Client: A phenylalanine in one loop of my target, a Pseudomonas protein containing an immunity protein 63 domain, sits against the light chain of my starting antibody Fv.

Target: MEINSGEFDYVCSERGFEIYRRRTASLDELLYWIISSVAFKLASDYELANRIFGVDSRRLIFSKYISILGQVNEEWEKKASDEVKLILINAPYSDA

Starting Fv: VH: EVQLQQSGAELVKPGASVKLSCTASGFTITWSYMHWVKQRPEQGLEWIGRIVPRFGLTRYDPKFQGKATITADTSSNSAYLQVSSLTSEDTAVYYCARSKPGVYALDYWGQGTSVTVSS VL: DIQMTQTTSSLSASLGDRVTISCRASQDVEMALNWYQQKPDGTVKLLIYYAKKLQSGVPSRFSGSGSGTDYSLTISNLEQEDVATYFCQQGYSQPLTFGGGTKLEIK

How does the rest fit?

Consultant: That is target Phe53, met by light chain (LC) Glu30, Met31 and Tyr50. On the heavy chain (HC), Trp31, Phe55 and Leu57 gather around the target's helical Phe40, while Arg54 and Arg59 form salt bridges with target Glu83 and Asp45. Numbering is sequential along each chain. All structures and binding effects here are predictions, not experimental findings.

Client: What does HC Gly102 to Asn do, in CDR-H3?

Consultant: It is predicted to improve binding and becomes the baseline. Glycine's backbone hydrogen bond to target Arg51 gives way to light contact with Val55, Asp56 and Ser57. HC Lys100 also leaves target Arg58, which may relieve repulsion between positive charges.

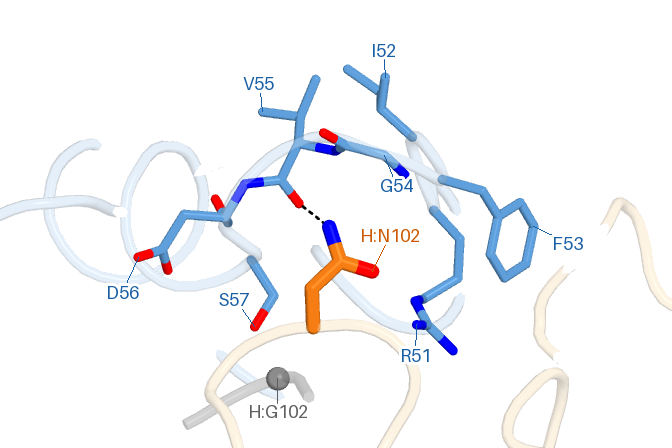
HC Gly102 to Asn near target Arg51 and Val55 to Ser57, with the old binder overlaid on the new pose, the old residue gray, the new orange and the target blue. The close-ups each come from a single predicted structure, whose polar contacts are dashed; a bond that most other predictions lack is treated as absent in the text.

Client: And HC Leu57 to Phe, in CDR-H2?

Consultant: That is predicted to impair binding severely. The ring keeps leucine's contacts with target Phe40 and Lys41 and adds Ser37, but may be too bulky against this helix.

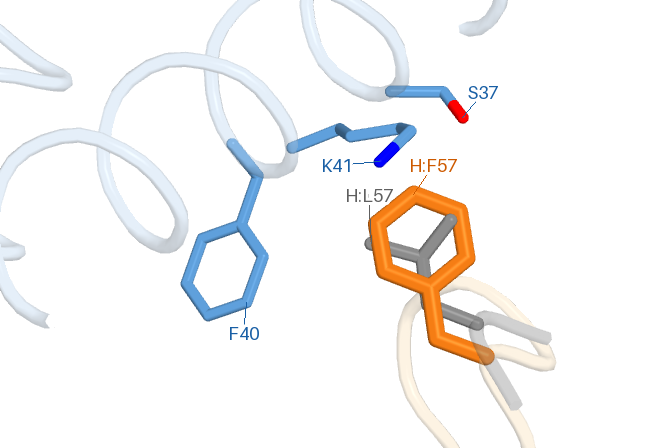
HC Leu57 to Phe beside target Ser37, Phe40 and Lys41.

Client: What about HC Phe55 to Ile, HC Leu57 to His and LC Glu30 to Asp together?

Consultant: Binding is predicted to be greatly impaired, and the complex cannot be modelled reliably. The original residues meet target Phe40, Tyr65 and Phe53, among others. Losing aromatic packing could matter, but no single mutation can be blamed.

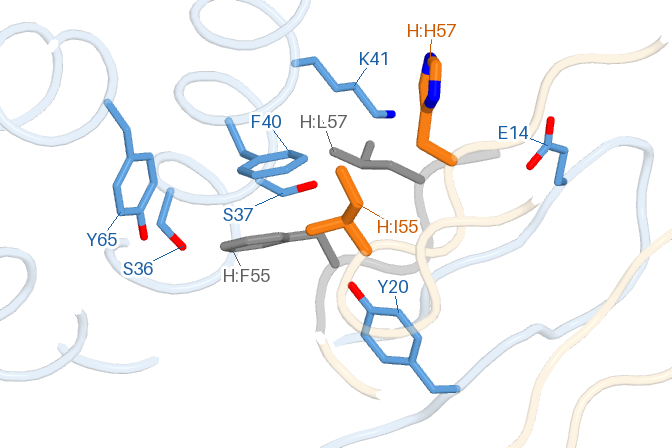
HC Phe55 to Ile and Leu57 to His, with target Ser37, Phe40, Lys41 and Tyr65.

Client: HC Leu57 to Arg alone?

Consultant: This is predicted to impair binding badly, leaving the pose uncertain. A long, positive side chain probably suits Phe40 and the target's positive Lys41 less than leucine does.

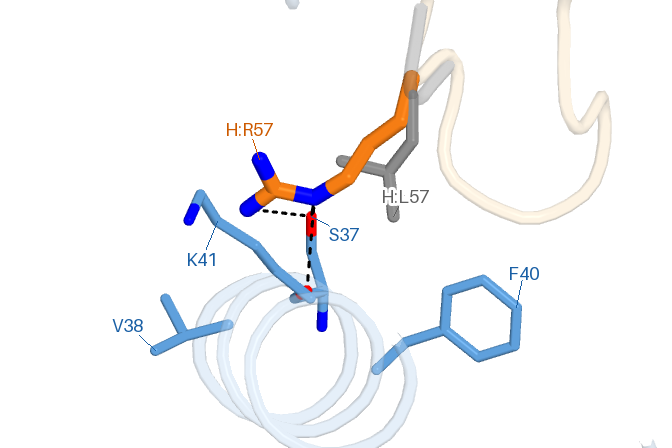
HC Leu57 to Arg, with target Phe40 and Lys41.

Client: How does HC Val103 to Thr fare?

Consultant: It is predicted to impair binding. Valine grazes target Arg51 and Phe53, whereas threonine brushes Ala96. Its hydroxyl may lack a partner, though such faint contacts explain little.

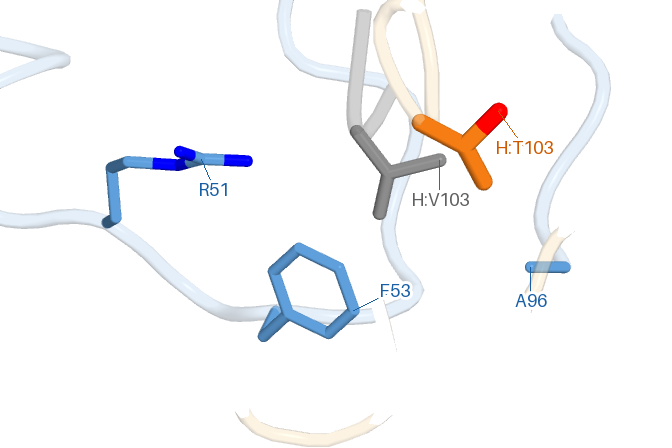
HC Val103 to Thr near target Arg51, Phe53 and Ala96.

Client: And HC Gly56 to Arg?

Consultant: Predicted binding is essentially unchanged, so the baseline stays. Arginine rests against target Tyr20, which glycine only skims, but HC hydrogen bonds to target Glu14 and Arg15 disappear. Gain and loss may cancel.

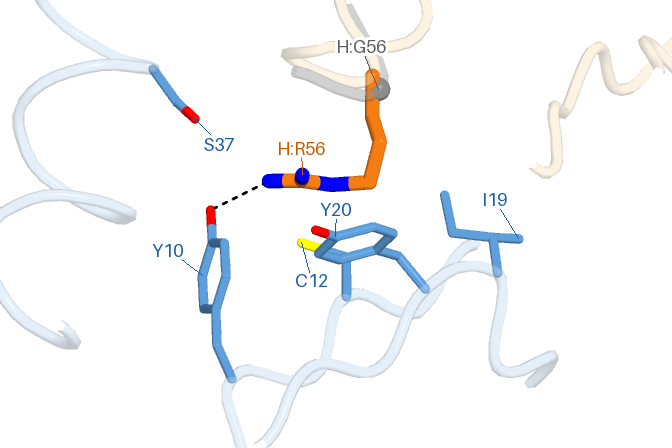
HC Gly56 to Arg near target Cys12, Ile19 and Tyr20.

Client: What happens with LC Ala32 to Gly, in CDR-L1?

Consultant: The mutation is predicted to impair binding. Alanine's methyl lies against target Phe53, which glycine hardly reaches, and LC Glu30 loses that ring too. Even a small nonpolar group seems useful here.

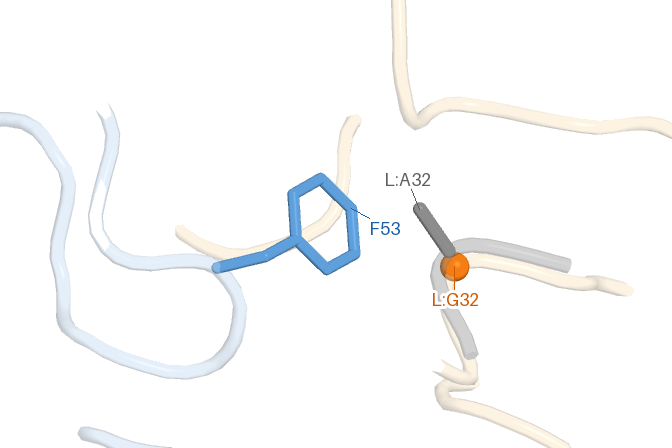
LC Ala32 to Gly beside target Phe53.

Client: Suppose we combine HC Tyr104 to Phe, HC Leu106 to Met and LC Gly91 to Asn?

Consultant: Together they are predicted to improve binding, and all enter the baseline. Where tyrosine meets target Arg51, phenylalanine lies against Gly54, Val55, Asp95 and Ala96. HC 106 has no consistent target contact either way, and LC 91 trades its backbone hydrogen bond to Arg51 for a glancing touch. The ring's new seat may help, but the credit cannot be divided.

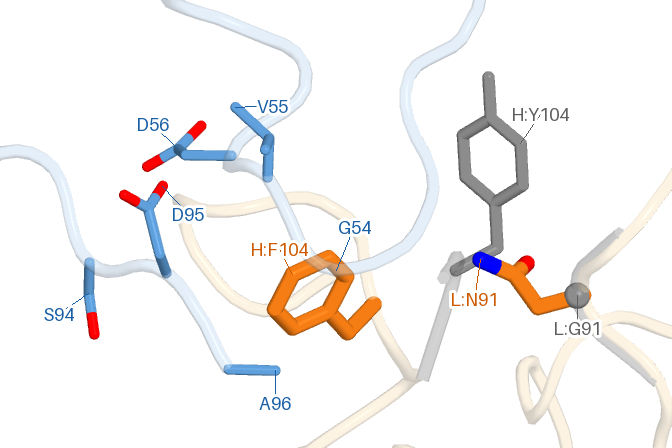
HC Tyr104 to Phe and LC Gly91 to Asn, with target Gly54, Val55, Asp95 and Ala96 and the old binder overlaid on the new pose.

Client: How about HC Trp31 to Asn, Phe55 to Thr and Leu57 to Asp?

Consultant: They are predicted to impair binding sharply, and no dependable pose emerges. Smaller polar groups replace the hydrophobic cluster around target Phe40, Phe62 and Tyr65, probably leaving that surface poorly covered.

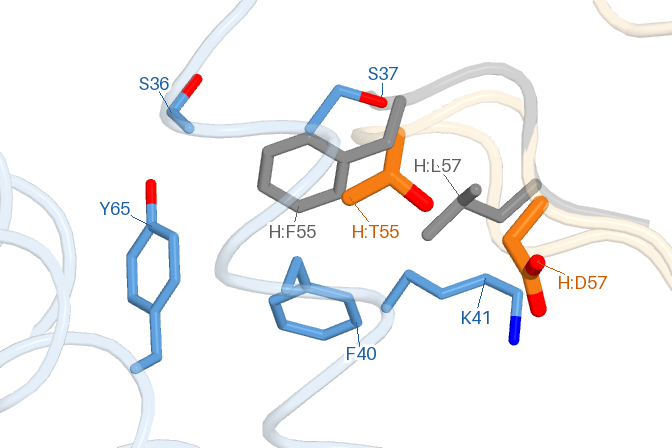
HC Phe55 to Thr and Leu57 to Asp, overlaid on the earlier pose with target Phe40, Lys41 and Tyr65.

Client: And LC Lys53 to Leu, in CDR-L2?

Consultant: That alone is predicted to impair binding heavily, with the placement left in doubt. Lysine touches Ala96, the target's last residue. Its charge might suit the terminal carboxylate, but the contact itself does not explain so large an effect.

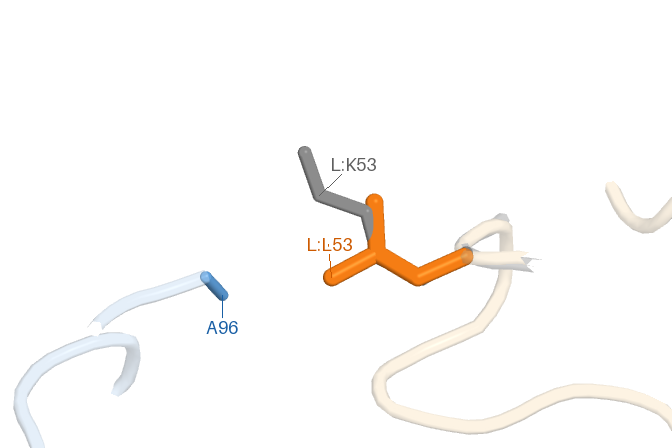
LC Lys53 to Leu, overlaid on the earlier pose with target Ala96.

Client: What does HC Val103 to Gly give?

Consultant: It is predicted to improve binding and is carried forward. Valine's contact with target Ser57 fades, while neighbouring HC Asn102 gains backbone hydrogen bonds to that serine. Dropping the branched side chain, which threonine retains, may let the loop settle closer.

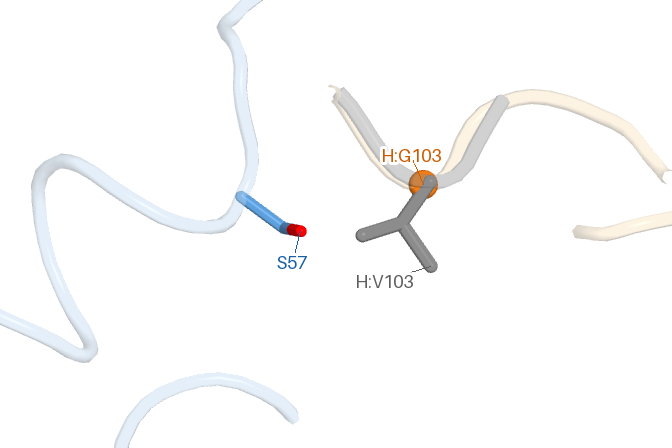
HC Val103 to Gly beside target Ser57.

Client: HC Pro101 to Val with HC Phe104 to Lys?

Consultant: The pair is predicted to impair binding greatly, and the model finds no trustworthy arrangement. In the baseline, proline's backbone bonds to target Arg58, and phenylalanine covers Gly54 to Asp56, Asp95 and Ala96. Lost rigidity or lost ring packing could be responsible.

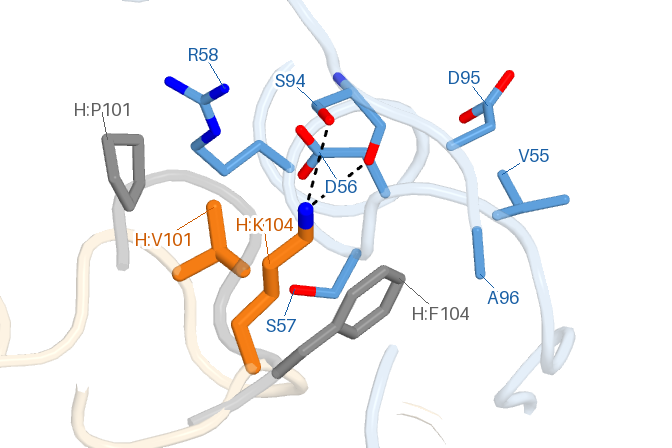
HC Pro101 to Val and Phe104 to Lys, with target Val55, Arg58 and Ala96.

Client: What about HC Ile51 to Phe?

Consultant: This design is predicted to impair binding. Isoleucine's slight touch on target Ile19 goes, and HC Trp31 and Val52 lose target Phe40. The larger ring may displace CDR-H2.

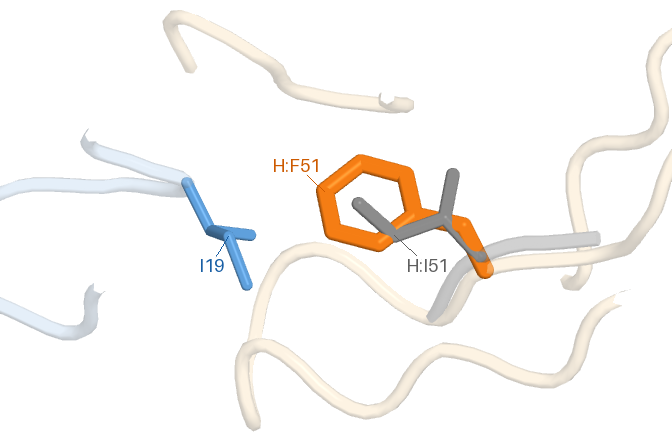
HC Ile51 to Phe, with target Ile19.

Client: And HC Trp31 to Lys, Phe55 to Glu and Phe104 to Thr?

Consultant: Binding is predicted to be severely impaired, without a credible pose. Rings disappear from both the target's Phe40 patch and its Val55 loop, and charged or polar groups presumably cannot replace that packing.

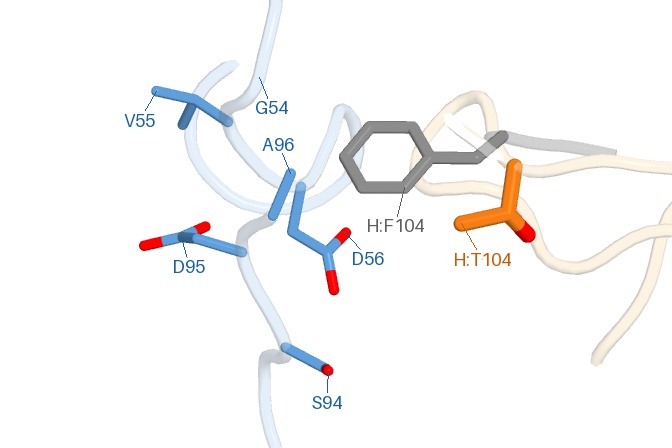
HC Phe104 to Thr, overlaid on the earlier pose with target Gly54, Val55 and Ala96.

Client: What if HC Gly56 to Arg comes with HC Leu57 to Val?

Consultant: The combination is predicted to improve binding and becomes the baseline. Arginine and the HC Phe55 backbone now hydrogen bond to target Ser37, while valine keeps Lys41 and releases Phe40. Arginine alone is neutral on an earlier baseline, so the smaller valine may make room, though it never appears by itself.

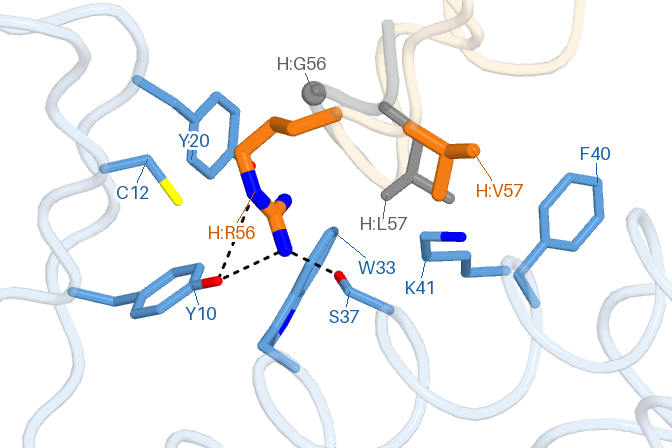
HC Gly56 to Arg and Leu57 to Val near target Ser37, Phe40 and Lys41.

Client: How do LC Glu30 to Phe, Asn91 to Glu and Gln94 to Trp fare?

Consultant: They are predicted to impair binding markedly. LC 30 still meets target Phe53 and LC 91 keeps its regained backbone bond to Arg51, but tryptophan loosens glutamine's contact with Leu48. HC Phe104 loses target Gly54 and Val55, suggesting that the mutations collectively unsettle CDR-H3.

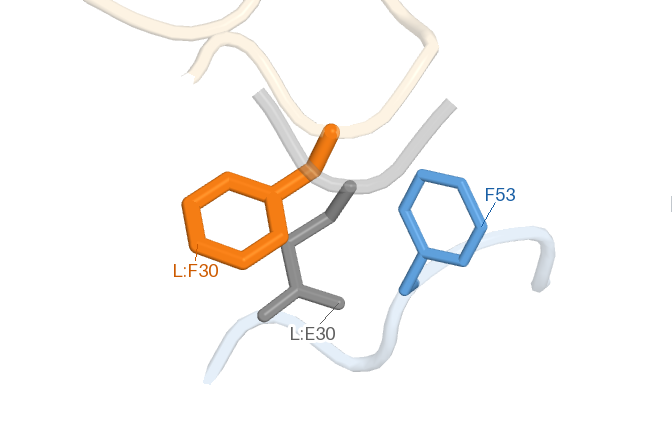
LC Glu30 to Phe beside target Phe53.

Client: And HC Asn102 to Glu?

Consultant: It is predicted to impair binding substantially. Asparagine touches target Asp56 and hydrogen bonds to Ser57 and the Ser94 backbone; glutamate retains only a backbone bond to Ser57. Its carboxylate cannot donate hydrogen bonds as the amide does, and Asp56 may repel it.

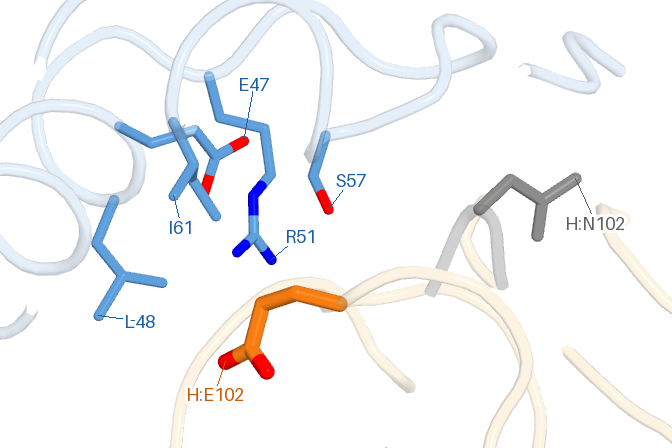
HC Asn102 to Glu near target Arg51 and Ser57, with the old binder overlaid on the new pose.

Client: Which design comes out best?

Consultant: The one carrying HC Arg56, Val57, Asn102, Gly103, Phe104 and Met106 with LC Asn91. It is predicted to bind far better than the start, with a confidently modelled interface.

Final Fv: VH: EVQLQQSGAELVKPGASVKLSCTASGFTITWSYMHWVKQRPEQGLEWIGRIVPRFRVTRYDPKFQGKATITADTSSNSAYLQVSSLTSEDTAVYYCARSKPNGFAMDYWGQGTSVTVSS VL: DIQMTQTTSSLSASLGDRVTISCRASQDVEMALNWYQQKPDGTVKLLIYYAKKLQSGVPSRFSGSGSGTDYSLTISNLEQEDVATYFCQQNYSQPLTFGGGTKLEIK

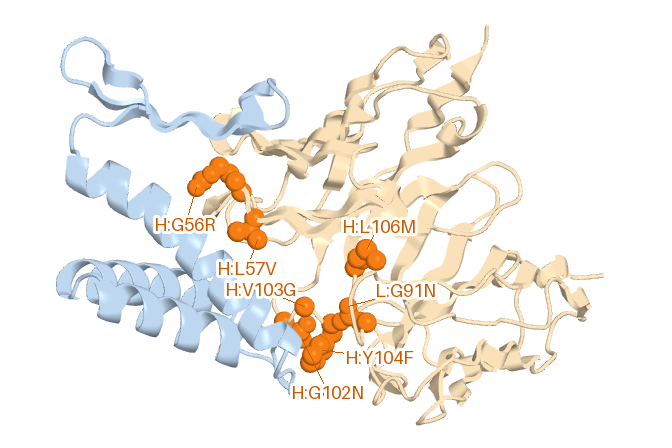
The final complex, with the target pale blue, the binder pale orange and the changed side chains as orange spheres.

Client: So what does this target want?

Consultant: On its helices, the predictions favor aromatic HC Trp31 against Phe62 and Ile87, and HC Phe55 against Phe40 and Tyr65, although those rings change only alongside other mutations. They favor compact, nonpolar HC Val57 paired with Arg56, which reaches target Ser37. HC Arg54 and Arg59 supply salt bridges to target Glu83 and Asp45.

At its loops, they favor HC Pro101, a neutral amide at 102, glycine at 103 and phenylalanine at 104, with LC Ala32 against target Phe53 and LC Lys53 beside Ala96. They disfavor large side chains at HC 57, a ring at HC 51, negative charge at HC 102, and exchanging the aromatic anchors for polar residues.